# Nanobody edits against a Streptomyces PadR family regulator

The target was a PadR family transcriptional regulator from Streptomyces.

Target sequence: MSLNAPQGPEGPDTAPAAAPLPRLGWRTQSVLYVLLNDPTREVWPYWVDKRAKPRSDSAPILKRLAQAGWLTVRRETGERNARVLYRLTEAGEALAREAVQRPVKWPDNVAHHRPSS

Starting nanobody, numbered sequentially along the chain: QVQLVESGGGLVQPGGSLRLSCAASGFDFSRKAMNWVRQPPGKGLEWVSDIGAFMGRTTYADSVEGRFTIIRDNDKKMVYLQMTSLKTEDTAVYYCARGPPPFDSRYDLGDLEYEGQGTQVTVSS

All structures and outcomes described here were predicted by computation, and none was measured in an experiment.

## Arg57 to Ile

The first mutant changed binder Arg57 to Ile in the starting design, the initial reference, which had no reliable pose from which to read contacts. The mutant was predicted to bind more weakly and was dropped. Its placement was also uncertain, so contacts could not explain the result.

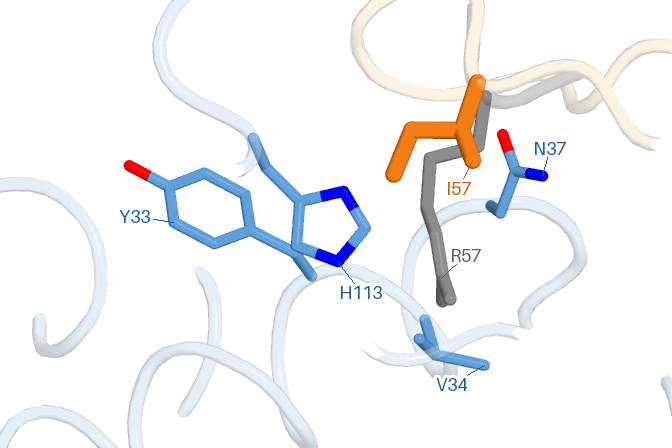
Arg57 to Ile near target Tyr33, Asn37 and His113, with the old binder laid onto the new pose (old side chain gray, new one orange, target residues blue). These views use one predicted model apiece and draw its polar contacts as dashes; some don't hold up in repeat predictions, and the text doesn't count them.

## Met55 to Leu and Phe103 to Pro

Binder Met55 became Leu and Phe103 became Pro, neither having had assignable contacts. The modelled interaction got stronger, and this mutant became the reference. A credible pose emerged, with Leu55 against target Tyr33 and Pro103 against target Arg51. Leucine may have suited the aromatic surface while proline stiffened its loop, but neither edit was tested alone.

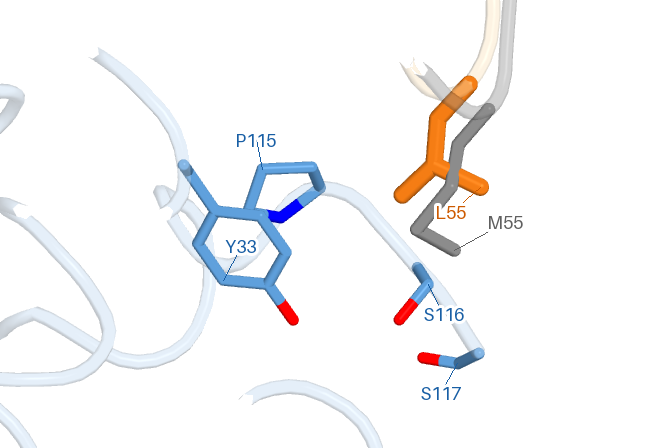
Met55 to Leu beside target Tyr33, Pro115 and Ser117.

## Phe54 to Leu and Gly99 to His

This mutant changed binder Phe54 to Leu and Gly99 to His. The phenyl ring had rested against target Tyr33, Leu36, Arg97 and Val100, while the glycine grazed target Asp38 and Arg41. Predicted binding was far weaker, and the reference stayed. No dependable pose remained. Leucine may have underfilled the largely hydrophobic patch, or histidine may have crowded the target loop.

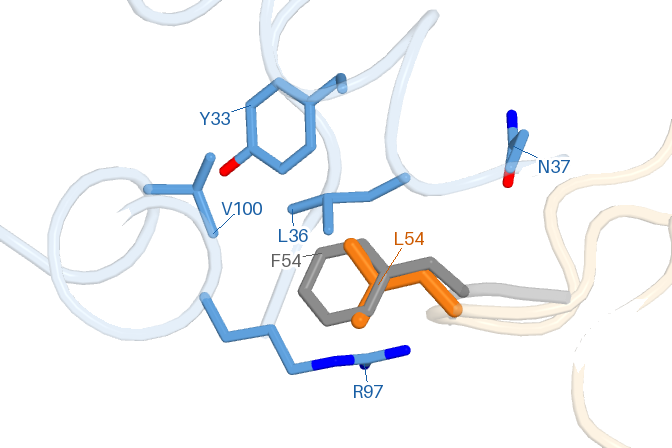
Phe54 to Leu among target Tyr33, Leu36, Arg97 and Val100.

## Arg31 to Tyr and Lys32 to Asn

Binder Arg31, which touched target Thr40 and formed a salt bridge with target Glu93, became Tyr. Binder Lys32, close to the like-charged target Arg41, became Asn. The mutant was expected to be a much weaker binder and was set aside. It could not be placed reliably. Losing the salt bridge plausibly outweighed any relief of charge repulsion.

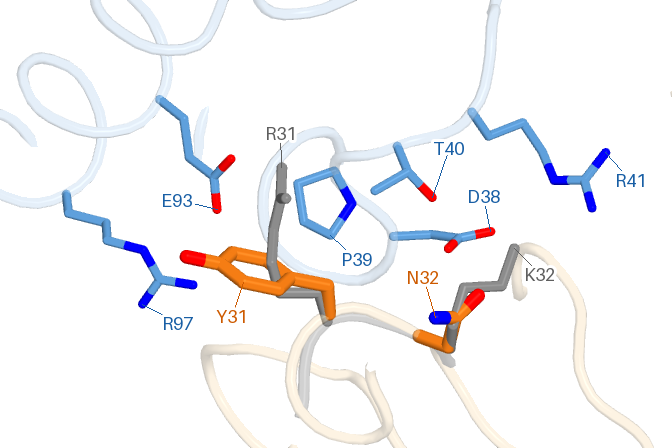
Arg31 to Tyr and Lys32 to Asn, laid onto the reference pose near target Thr40, Arg41 and Glu93.

## Arg31 to Met, Ala33 to Ser, Pro103 to Asp and Asp104 to Gln

The binder edits were Arg31 to Met, Ala33 to Ser, Pro103 to Asp and Asp104 to Gln. Arg31 had engaged target Thr40 and Glu93, and Pro103 target Arg51. Ala33 had only brushed target Asn37 and Asp38, and Asp104 target Lys50. The modelled interaction became much weaker, and no edit was kept. The pose was unresolved, though removal of the Arg31 charge was again a possible cause.

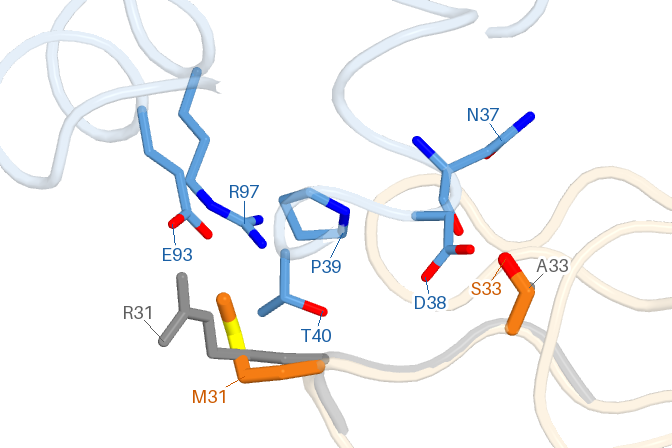
Arg31 to Met and Ala33 to Ser, laid onto the reference pose near target Asp38, Thr40 and Glu93.

## Phe54 to Leu and Arg57 to Gln

Binder Phe54, on the patch around target Leu36, became Leu, and binder Arg57, which lay against target Pro115, became Gln. This pair was predicted to bind more weakly, leaving the reference unchanged. No trustworthy contacts emerged. Both mutants carrying Leu54 had lost their pose, which suggested a need for the ring, although each included another edit.

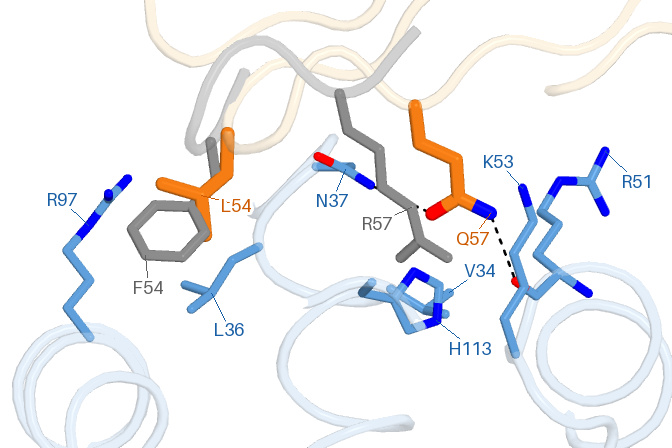
Phe54 to Leu and Arg57 to Gln with target Leu36, Asn37, Arg97 and His113.

## Gly56 to Asn, Tyr107 to Glu, Gly110 to Ser and Asp111 to Glu

This mutant changed binder Gly56 to Asn, Tyr107 to Glu, Gly110 to Ser and Asp111 to Glu. Only Asp111 had held a steady contact, a backbone hydrogen bond to target Arg41. The mutant was predicted to bind more tightly and became the reference.

Glu111 formed salt bridges with target Arg41 and Arg51 and a hydrogen bond to target Trp47, while binder Ala33 gained a backbone hydrogen bond to target Asp38. The other new residues made no persistent contact. The longer acid probably reached the arginines more easily, but its contribution was not isolated.

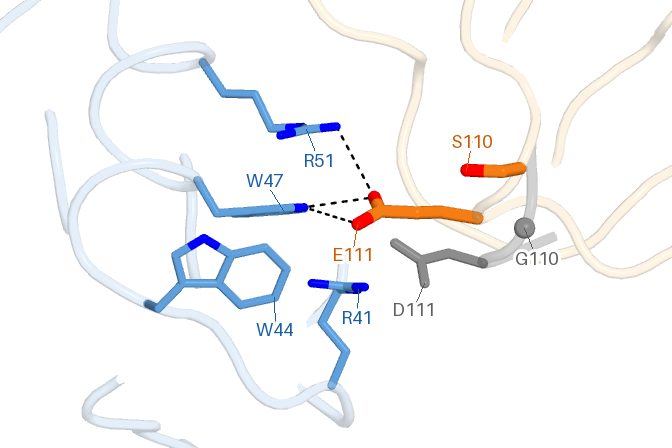
Asp111 to Glu and Gly110 to Ser near target Arg41, Trp47 and Arg51.

## Phe54 to Met

Binder Phe54, still against target Tyr33, Leu36, Arg97 and Val100, was changed to Met. The modelled interaction weakened, so Phe54 was retained. Methionine reached only Leu36 of that patch. Elsewhere, binder Pro100 met target Asp38, binder Pro101 met target Asn37, and binder Asp108 paired with target Arg51. These gains apparently could not replace the broad surface of an aromatic ring.

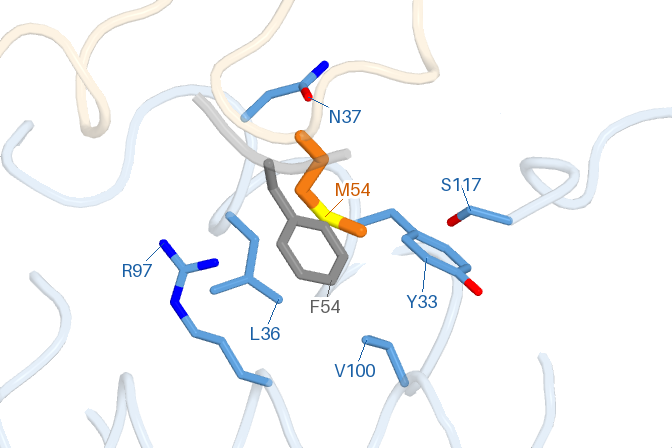
Phe54 to Met among target Tyr33, Leu36, Arg97 and Val100.

## Leu55 to Phe and Glu111 to Thr

Binder Leu55, in light contact with target Tyr33, Pro115 and Ser117, became Phe. Binder Glu111, the partner of target Arg41, Trp47 and Arg51, became Thr. A far weaker binder was predicted, and both edits were discarded. With no reliable pose, the cause stayed open: the ring may have been too bulky, and short, neutral threonine could not form salt bridges.

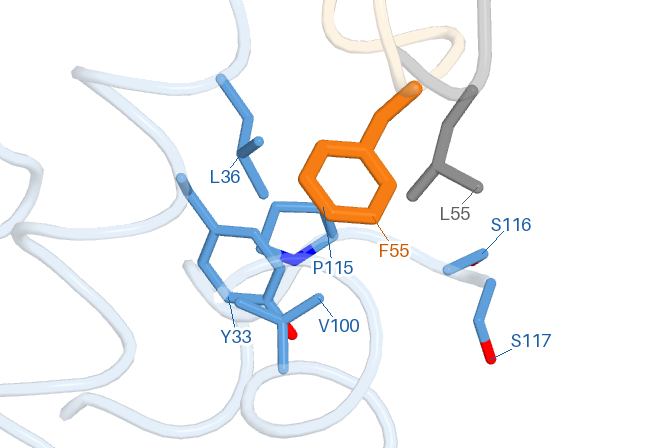
Leu55 to Phe near target Tyr33, Pro115 and Ser117.

## Pro100 to Ala

Binder Pro100, which leaned on target Arg41 and Trp47, was changed to Ala. The mutant was expected to be a stronger binder and took over as the reference.

Ala100 touched target Asp38 and Trp47 and made a backbone hydrogen bond to Asp38. Unlike proline, alanine has a backbone NH to donate, which probably allowed this bond. Binder Glu111 lost its salt bridges and its hydrogen bond, so those contacts appeared dispensable in this arrangement.

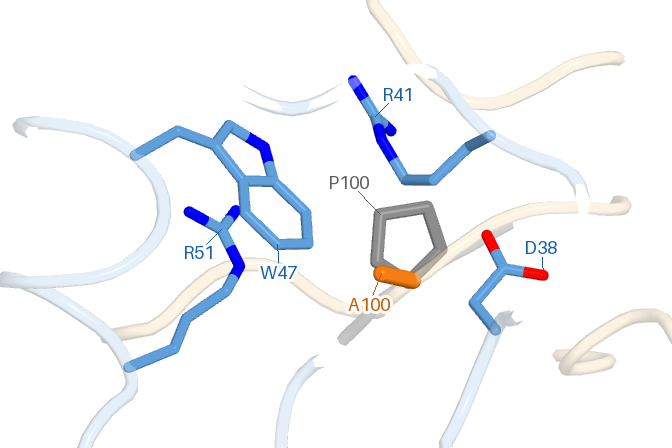
Pro100 to Ala beside target Asp38, Arg41 and Trp47.

## Ala53 to Ser

Binder Ala53 was changed to Ser. It had touched target Pro39 and shared a backbone-to-backbone hydrogen bond with target Asn37. The modelled interaction got much weaker, and Ala53 stayed.

Serine kept that bond and added hydrogen bonds to the backbone of target Leu36 and Asn37, while binder Leu55 settled against target Tyr33. However, the Pro39 contact disappeared, as did a salt bridge between binder Lys32 and target Asp38. The hydroxyl may have disturbed a close fit, with its new bonds failing to repay the cost of shedding water.

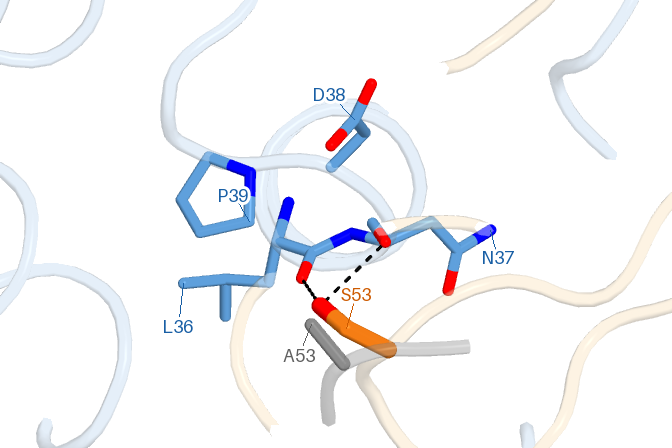
Ala53 to Ser beside target Leu36, Asn37, Asp38 and Pro39.

## Ala33 to His and Phe54 to Ile

Binder Ala33, which touched and hydrogen-bonded to target Asp38, became His, and binder Phe54, on its hydrophobic patch, became Ile. The mutant was predicted to bind more weakly and was not kept.

His33 lay against target Asn37. Ile54 touched target Leu36, Pro39 and Arg97 and made a backbone hydrogen bond with Leu36. Binder Leu55 took up target Tyr33 and Val100, and binder Glu111 paired again with target Arg41. Binder positions 33 and 100 both lost their hold on target Asp38, which may have cost more than the rearrangement gained.

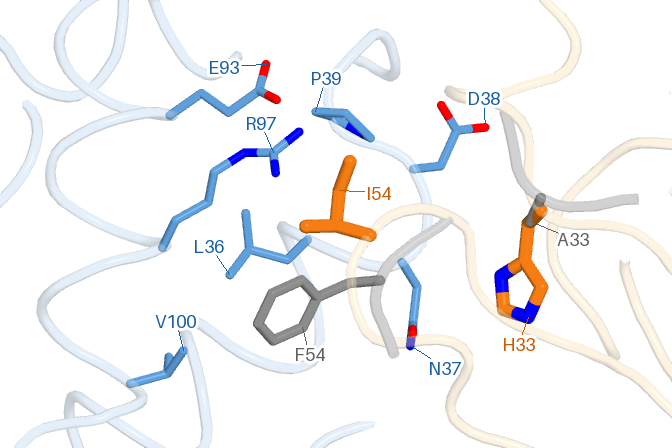
Phe54 to Ile and Ala33 to His near target Leu36, Asn37, Asp38 and Arg97.

## Asp50 to Gly and Ala100 to Met

Binder Asp50, which had no lasting target contact, became Gly, and binder Ala100, against target Asp38 and Trp47, became Met. Computed binding was weaker, and the reference stood.

Gly50 also made no steady contact. Met100 touched target Asn37, Asp38 and Trp47 but lacked the backbone hydrogen bond, while binder Glu111 regained target Arg41 and Trp47. The larger side chain may have held the backbone away from Asp38, although an effect of Gly50 on the nanobody's own structure could not be excluded.

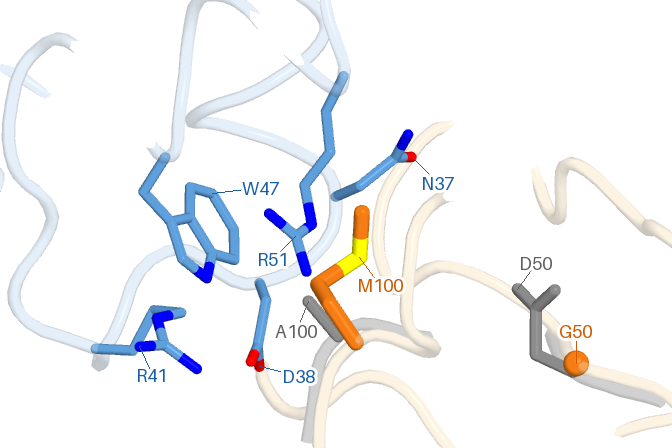
Ala100 to Met and Asp50 to Gly with target Asn37, Asp38 and Trp47.

## Ala53 to Leu, Phe54 to Tyr, Gly99 to Lys and Pro101 to Trp

The binder edits were Ala53 to Leu, Phe54 to Tyr, Gly99 to Lys and Pro101 to Trp. Ala53 had contacted target Asn37 and Pro39, and Phe54 the hydrophobic patch. Gly99 had skimmed target Asp38, and the Pro101 backbone had hydrogen-bonded to target Arg51. The mutant was expected to be a far weaker binder and was dropped. It had no convincing pose. Every edit added bulk, so crowding was plausible, but no single edit could be blamed.

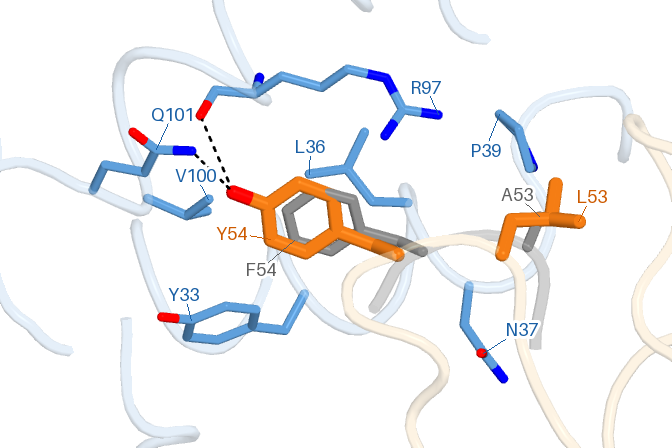
Phe54 to Tyr and Ala53 to Leu near target Tyr33, Leu36, Pro39 and Arg97.

## Ala53 to Ser, Asn56 to Gly, Ala100 to Pro and Glu107 to Tyr

This mutant changed binder Ala53 to Ser, Asn56 to Gly, Ala100 to Pro and Glu107 to Tyr. Ala53 had met target Asn37 and Pro39, and Ala100 target Asp38 and Trp47. Glu107 by now formed a salt bridge with target Lys50, whereas Asn56 had no steady partner. The modelled interaction weakened greatly, and the reference was retained.

Ser53 bonded to the backbone of target Leu36 and Asn37, Pro100 returned to target Arg41 and Trp47, and Gly56 and Tyr107 held no stable contact. Binder Leu55 gained target Tyr33, but binder Arg31 left target Thr40 and binder Ala33 lost its bond to target Asp38. Ser53 and Pro100 had each been less favorable than alanine in single-edit comparisons, so both probably contributed.

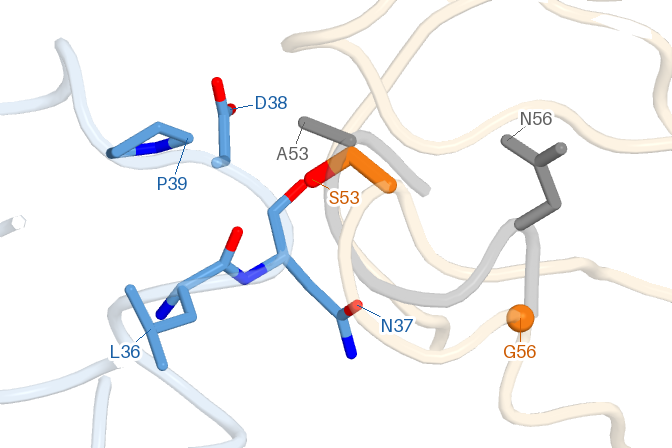
Ala53 to Ser and Asn56 to Gly near target Leu36, Asn37 and Pro39.

## Arg57 to Ile and Ala100 to Phe

Binder Arg57, against target Pro115, became Ile, and binder Ala100, against target Asp38 and Trp47, became Phe. The mutant was predicted to bind much more weakly, and neither edit was carried forward.

The pose shifted. Ile57 met target Tyr33, Asn37 and His113, Phe100 met target Asn37, Asp38, Arg41 and Trp47, and binder Leu55 reached target Tyr33. Target Asp38 lost its polar bonds to binder positions 32, 33 and 100, and target Thr40 lost binder Arg31. The new hydrophobic contacts seemed to come at the expense of this polar network.

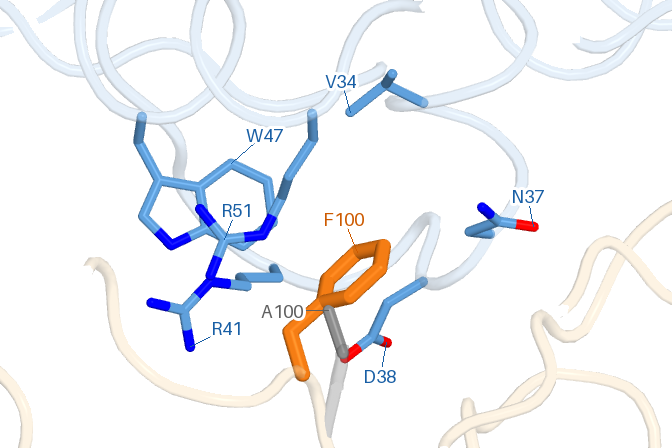
Ala100 to Phe among target Asn37, Asp38, Arg41 and Trp47.

## The resulting design

The best design overall was the reference established by Pro100 to Ala: QVQLVESGGGLVQPGGSLRLSCAASGFDFSRKAMNWVRQPPGKGLEWVSDIGAFLNRTTYADSVEGRFTIIRDNDKKMVYLQMTSLKTEDTAVYYCARGAPPPDSREDLSELEYEGQGTQVTVSS

It also carried Met55 to Leu, Gly56 to Asn, Phe103 to Pro, Tyr107 to Glu, Gly110 to Ser and Asp111 to Glu. It was predicted to bind far more tightly than the starting nanobody, with a confidently modelled interface.

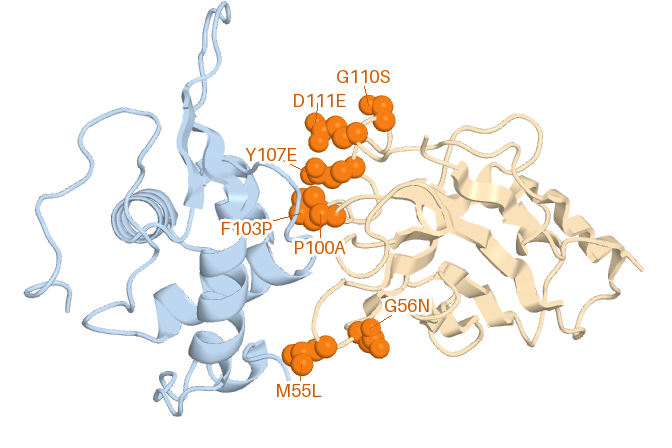
The whole final complex, with the target pale blue, the binder pale orange and side chains that differ from the start as orange spheres.

## What the predictions favored

The predictions favored a close fit around target Asn37, Asp38 and Pro39, made by small binder residues. Ala33 and Ala100 hydrogen-bonded through their backbones to target Asp38, and Ala53 to target Asn37. Beside them, an aromatic Phe at binder position 54 covered target Tyr33, Leu36, Arg97 and Val100.

Complementary charges surrounded this core, with binder Arg31, Lys32 and Glu107 paired with target Glu93, Asp38 and Lys50, respectively. Binder Pro101 and Pro103 engaged target Arg51, while binder Leu55 and Arg57 rested on target Ser117 and Pro115. The separate value of these contacts was less certain.

The models disfavored proline at binder position 100, serine at 53 and loss of the ring at 54. Combinations that removed the charge at 31 or added bulk at 33, 53, 55, 99 or 100 also fared poorly. Extra contacts elsewhere did not improve predicted binding when the bonds to target Asp38 were given up.